Researcher: The target is a DUF3630 domain-containing protein from Flavihumibacter: MCPVLHTHDGFTEAVIDEDGGLKRFYEVANLLAEELKIRFINKLDDFDSLIWDFSYKGHPLSLHYNIYTGICLYPKQAQKAIAKENKAVAEVASFLESKLWVNTARKYIS

The starting binder is a nanobody, numbered sequentially along its chain: QVQLVESGGGLVQVGGSLRLSCVVSGSIDSSYFIGWYRQAPGKRREMVADITPGGRADYAGSVKGRFTISRDNAKKTSYLQMNNVKPEDTGVYYCRLLYDSVYWGQGTQVTVSS

Modeller: All structures and binding outcomes here are predictions, with no measurements behind them.

Researcher: The first round is D50E. The binder's Asp50, in CDR2, sits near the like charge of target Asp48. What happens?

Modeller: The swap is predicted to impair binding, and no reliable bound arrangement emerges. The longer glutamate may bring the negative charges closer together. The starting design stays as the baseline.

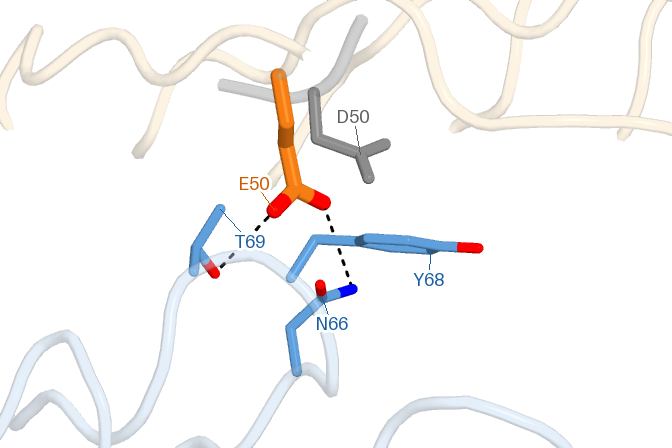
D50E near target Asn66, Tyr68 and Thr69, with the old side chain gray, the new one orange and target residues blue. In every panel, a dashed line is a polar contact in that particular model; the discussion ignores those that don't recur across predictions.

Researcher: What about G54T? The backbone of this CDR2 glycine hydrogen-bonds to target Glu13.

Modeller: Predicted affinity decreases, and the binder's placement becomes uncertain. A side chain that branches so close to the backbone may fit poorly in this loop. Glycine stays.

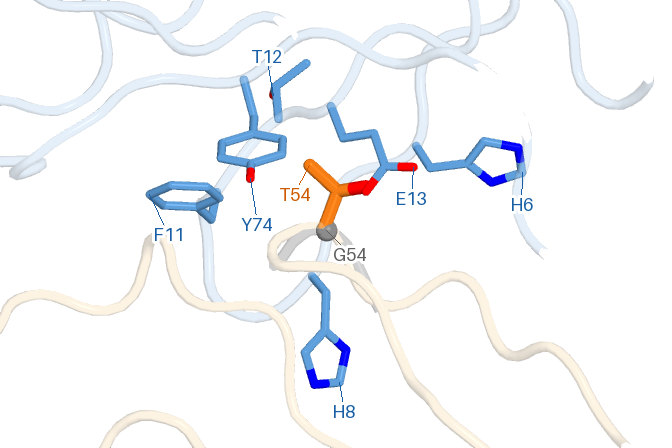
G54T laid onto the earlier pose, near target His8, Phe11 and Glu13.

Researcher: And S101N, in CDR3, where serine only grazes target Leu44?

Modeller: The modelled interface deteriorates, leaving no dependable pose, so the swap is dropped. Serine's faint contact doesn't explain the loss.

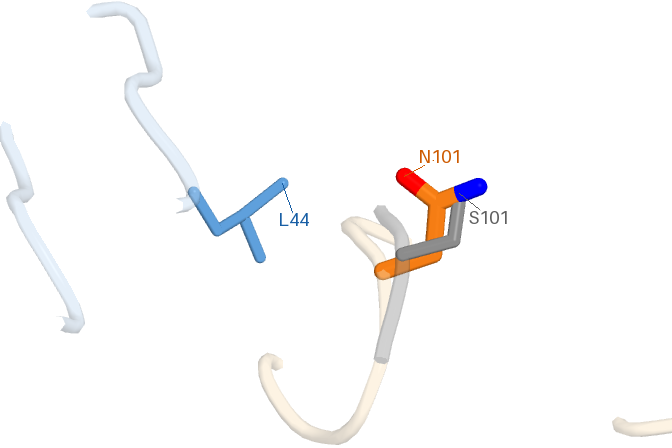
S101N beside target Leu44.

Researcher: Next come F33H, R56K, L98F and V102L together. In CDR1, Phe33 rests against target His64, Asn66 and Thr69. In CDR2, Arg56 forms a salt bridge with target Glu13, touches His6, Val15 and Thr69, and hydrogen-bonds to the Thr69 backbone. In CDR3, Leu98 meets target Leu44 and Ile51, and Val102 meets target Asp46.

Modeller: The combination is predicted to impair binding and is discarded. The new contacts can't be trusted. Disturbing so much packing and hydrogen bonding may be costly, but no single swap can be blamed.

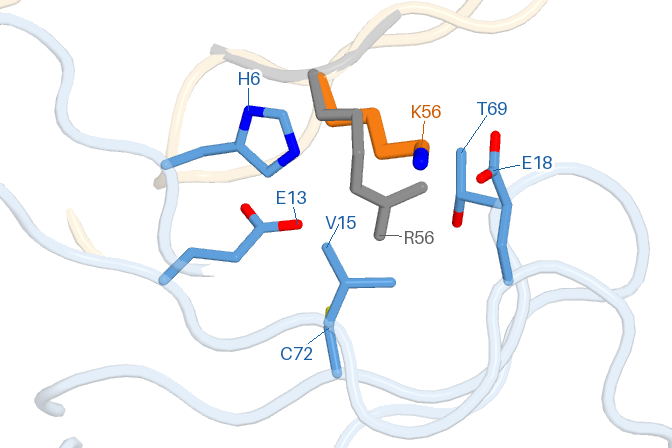
R56K laid onto the earlier pose, near target His6, Glu13, Val15 and Thr69.

Researcher: What does L98R do, replacing the leucine against target Leu44 and Ile51?

Modeller: Predicted affinity decreases, and the binder has no clear placement. A charge is probably a poor match for those hydrophobic side chains. The baseline is unchanged.

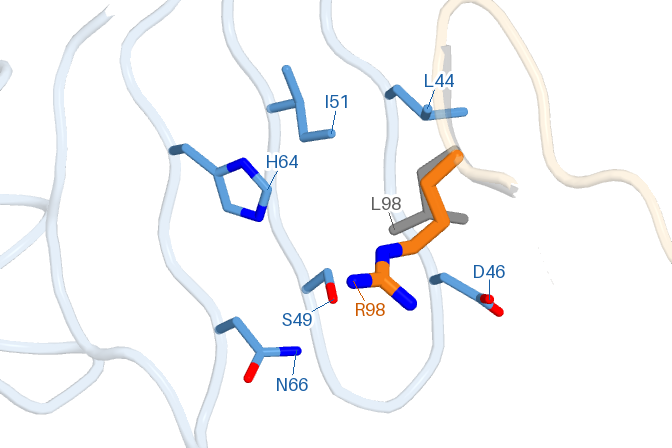
L98R laid onto the earlier pose, near target Leu44, Asp46 and Ile51.

Researcher: And L98H, at the same hydrophobic contact?

Modeller: This is also predicted to impair binding, with an unreliable pose, and is set aside. Histidine's ring may be too polar for the patch.

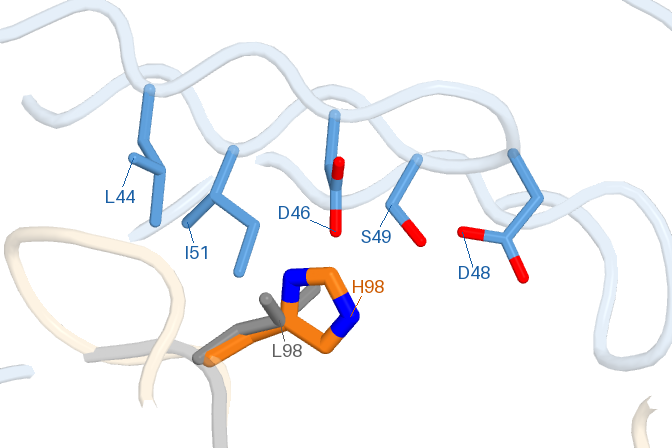
L98H laid onto the earlier pose, near target Leu44, Ser49 and Ile51.

Researcher: Now take F33N, T52V, R96K and D100Y. Binder Phe33 lies against target His64, Asn66 and Thr69, while binder Thr52 hydrogen-bonds to target Glu13 and touches Thr69. In CDR3, Arg96 forms salt bridges with target Asp46 and Asp48, and Asp100 brushes target Lys76.

Modeller: The modelled interface deteriorates, and none is kept. No convincing complex emerges. Valine lacks threonine's hydroxyl, and lysine may span neighbouring acids less well than arginine, but the effects can't be separated.

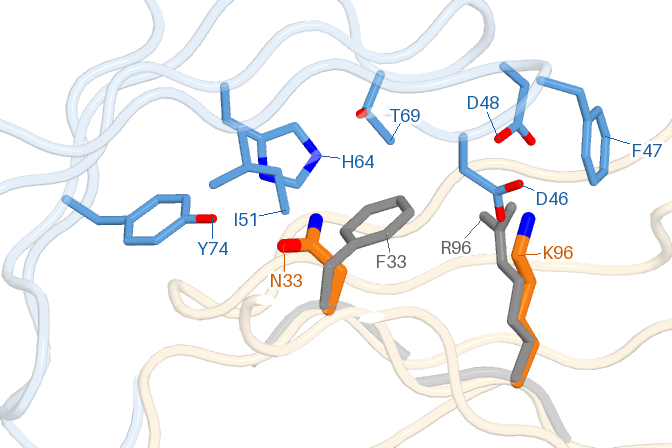
F33N and R96K laid onto the earlier pose, near target Asp46, Asp48, His64 and Thr69.

Researcher: What about D100E, lengthening the acid that brushes target Lys76?

Modeller: Predicted affinity decreases, so the starting design remains the baseline. The pose is uncertain, and the old contact offers no clear reason.

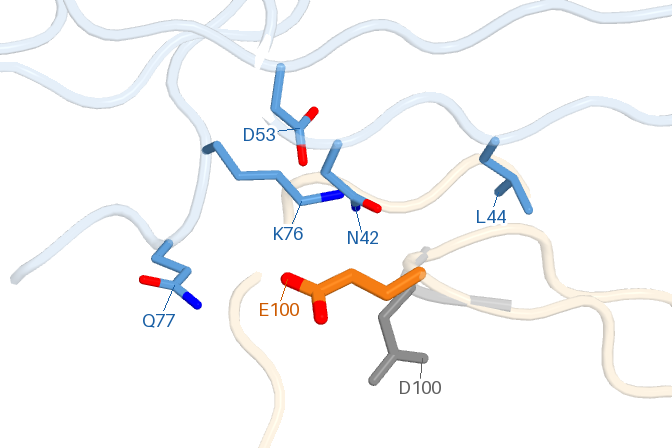
D100E laid onto the earlier pose, near target Leu44, Asp53 and Lys76.

Researcher: The next round combines F33R, D58W, L98F and D100V. Binder Phe33 contacts target His64, Asn66 and Thr69, and CDR2's Asp58 contacts target Tyr68. Binder Leu98 meets target Leu44 and Ile51, and binder Asp100 grazes target Lys76.

Modeller: Together they are predicted to improve binding, and all four enter the baseline. Binder Trp58 lies against target Tyr68 and Thr69, and binder Phe98 against target Ile51 and His64. The new arginine and valine make only glancing contacts.

Elsewhere, binder Tyr37 gains packing with target Asp48, and binder Trp104 with target Phe47. Binder Asp50 escapes the nearby charge of target Asp48 and replaces binder Thr52 against target Thr69, while binder Ser31 loses its packing with target Lys76. The larger aromatic surfaces may help, though this round isolates no swap.

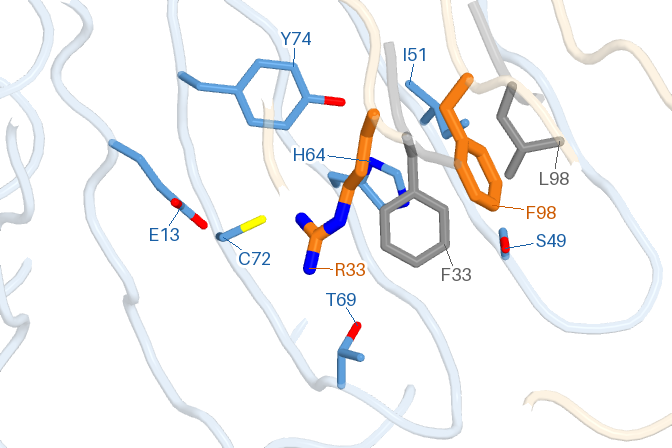
F33R and L98F near target Glu13, Ile51, His64 and Tyr74.

Researcher: What happens with R96S, at the arginine paired with target Asp46 and Asp48?

Modeller: Predicted affinity decreases sharply, and no trustworthy pose remains. Serine is short and neutral, so losing the salt bridges is the likely cause. Arginine stays.

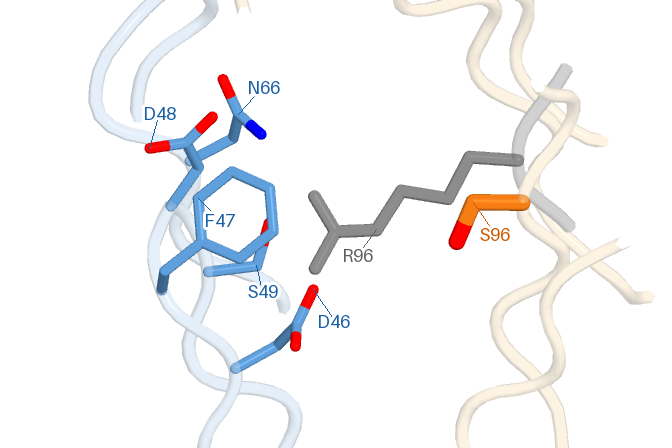
R96S near target Asp46, Phe47 and Asp48.

Researcher: And R56H? In this baseline, binder Arg56 touches target His6 and forms a salt bridge with Glu13.

Modeller: Predicted affinity is about the same, so the swap isn't adopted. Histidine packs against both target residues, and binder Ser31 regains contact with target Lys76. The salt bridge seems dispensable when such packing takes its place.

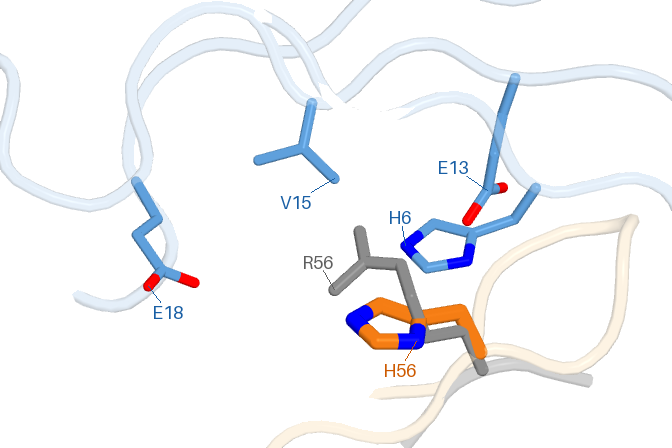
R56H near target His6, Glu13 and Val15.

Researcher: What about Y32W, in CDR1? The tyrosine has no lasting contact with the target.

Modeller: The modelled interface improves, and the swap is carried forward. Tryptophan has no lasting contact either, but binder Arg33 now settles against target His64, and binder Pro53 against target Tyr74. The larger ring may act indirectly by positioning the loops.

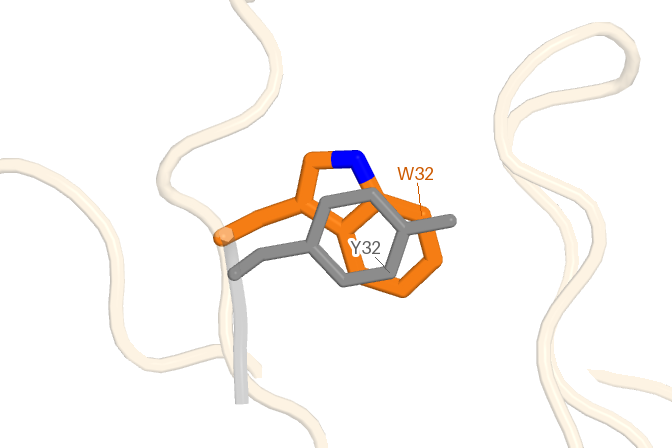
Y32W, with no target residue close enough to be drawn.

Researcher: F98L restores the original leucine where phenylalanine meets target Ile51 and His64. How does it fare?

Modeller: It is predicted to impair binding, so phenylalanine stays. Leucine keeps target Ile51 but loses His64. Binder Asp50 also leaves target Thr69, although binder Ser31 gains a backbone hydrogen bond with target Lys76. This isolates a benefit of phenylalanine in this baseline, probably because it offers reach without the polarity of arginine or histidine.

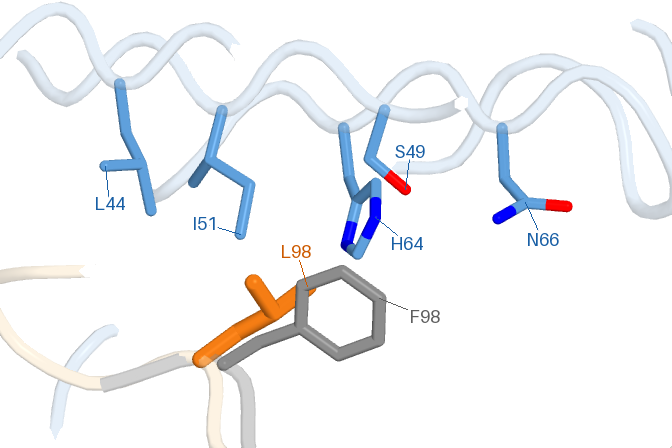
F98L near target Leu44, Ile51 and His64.

Researcher: And G54Y? The glycine now only skims target His8, Asp9 and Phe11.

Modeller: The modelled interface deteriorates, and the swap is dropped. Tyrosine packs against target Phe11, but binder Thr52 loses its hydrogen bond to target Glu13, and binder Pro53 loses target Tyr74. The added bulk probably displaces its neighbours.

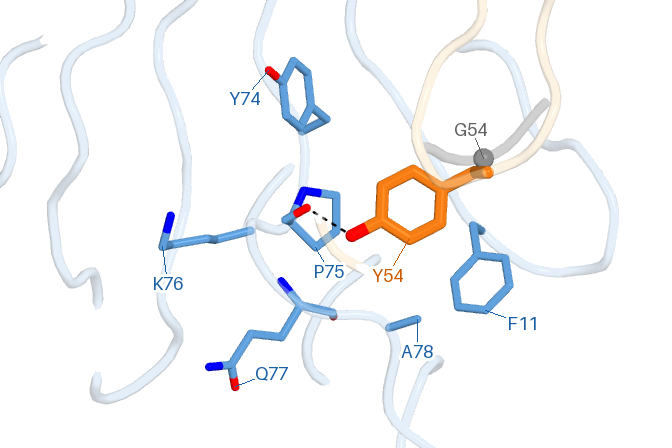
G54Y near target Phe11, Tyr74 and Ala78.

Researcher: Next door is G55Q, where glycine lightly touches target His8.

Modeller: Predicted affinity is essentially unchanged, and the baseline stands. Glutamine makes fuller contact with target His8, apparently too little to matter.

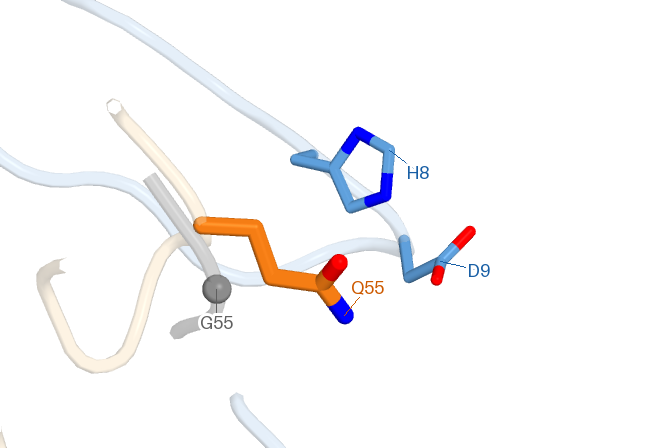
G55Q near target His8 and Asp9.

Researcher: What does W58F do to the ring lying against target Tyr68 and Thr69?

Modeller: The modelled interface holds about level, and tryptophan is retained. Phenylalanine keeps only target Thr69. Binder Tyr37 picks up target Tyr68 but loses its hydrogen bond to Asp48. Binder Arg56 gains a salt bridge with target Glu18, and binder Ser31 a backbone hydrogen bond with target Lys76. These gains and losses may cancel.

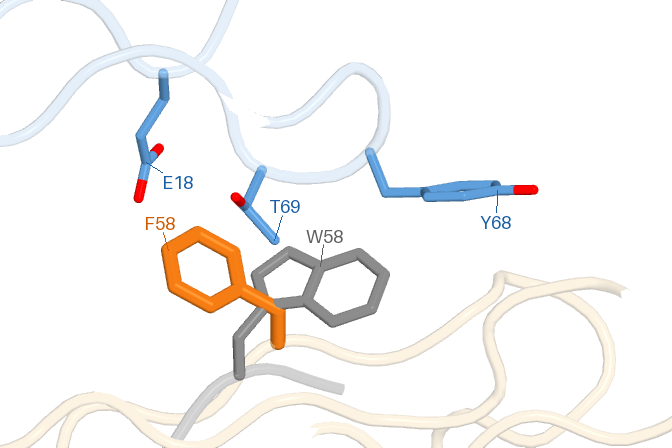
W58F near target Glu18, Tyr68 and Thr69.

Researcher: What about G54S, at the glycine skimming target His8, Asp9 and Phe11?

Modeller: Predicted affinity hardly moves, so glycine stays. Serine hydrogen-bonds to target His6 and Glu13 and touches Phe11, without a net gain. Taken with threonine and tyrosine, this suggests that only small residues fit here.

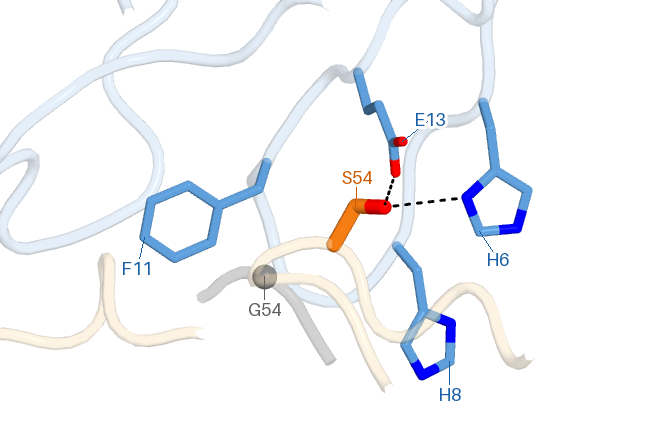
G54S near target His6, Phe11 and Glu13.

Researcher: And P53Y, in CDR2, where proline rests against target Tyr74?

Modeller: The swap is predicted to improve binding and joins the baseline. Tyrosine packs against target Phe11 and Ala78 and hydrogen-bonds to the Ala78 backbone. Binder Ser31 also gains hydrogen bonds to the backbone of target Pro75 and Lys76. This position seems to have the room for a large ring that binder position 54 lacks.

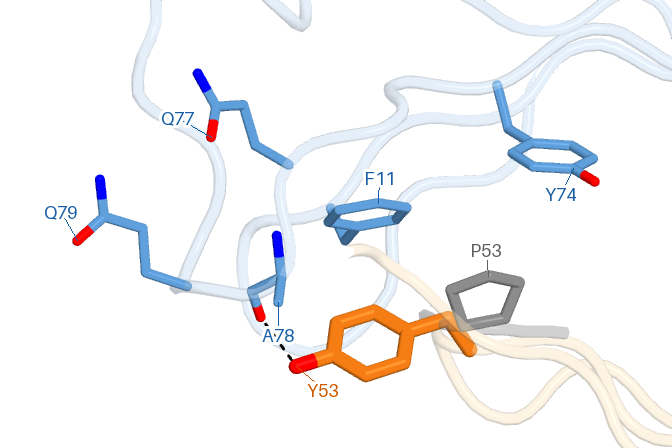
P53Y near target Phe11, Tyr74 and Ala78.

Researcher: What happens with S30G, in CDR1, where serine lies against target Lys76?

Modeller: Predicted affinity increases, and the swap is kept. Glycine only grazes target Lys76 and Ala78, so contacts don't explain the gain. Its flexibility may let the loop sit more comfortably.

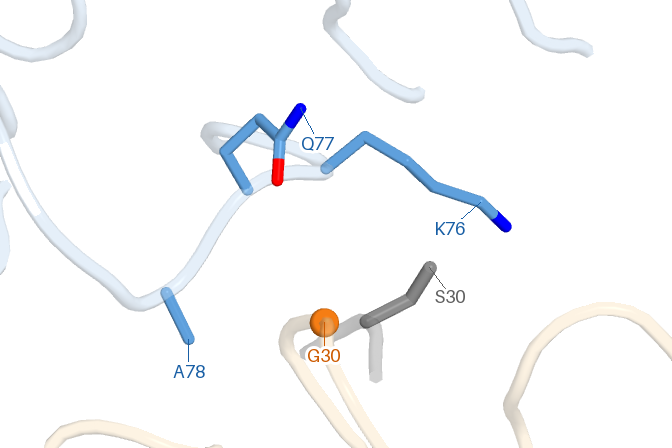
S30G near target Lys76, Gln77 and Ala78.

Researcher: Which design comes out best overall?

Modeller: The one carrying S30G, Y32W, F33R, P53Y, D58W, L98F and D100V. It is predicted to bind far better than the start, with a confidently modelled interface.

Its sequence is: QVQLVESGGGLVQVGGSLRLSCVVSGSIDGSWRIGWYRQAPGKRREMVADITYGGRAWYAGSVKGRFTISRDNAKKTSYLQMNNVKPEDTGVYYCRLFYVSVYWGQGTQVTVSS

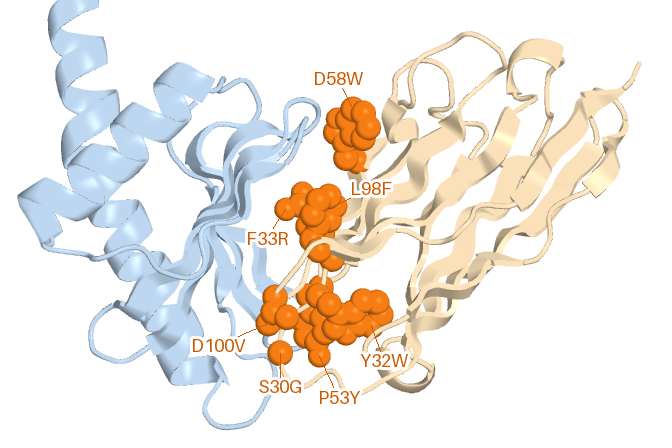
The final complex, with the target pale blue, the binder pale orange and side chains that differ from the start as orange spheres.

Researcher: So what does this target want from a binder?

Modeller: The predictions most clearly favor arginine at binder position 96, pairing with target Asp46 and Asp48. They also favor aromatic packing: binder Phe98 against target Ile51 and His64, and binder Tyr53 against target Phe11 and Ala78. At binder position 58, beside target Tyr68 and Thr69, tryptophan and phenylalanine do about equally well, as do arginine and histidine at binder position 56.

The best model also has hydrogen bonds from binder Thr52 to target Glu13, from binder Tyr37 to target Asp48, and from binder Ser31 to the target backbone at Pro75 and Lys76. The binder's Gly30 and Trp32 are favored despite little direct contact, perhaps through loop shape. Its Arg33 and Val100 arrive only in a group, so their own value is unknown.

The predictions argue against removing the charge at binder position 96, putting arginine or histidine at 98, going larger than serine at 54, lengthening aspartate to glutamate at 50 or 100, and placing asparagine at 101. They favor added packing where it leaves the neighbouring polar contacts intact.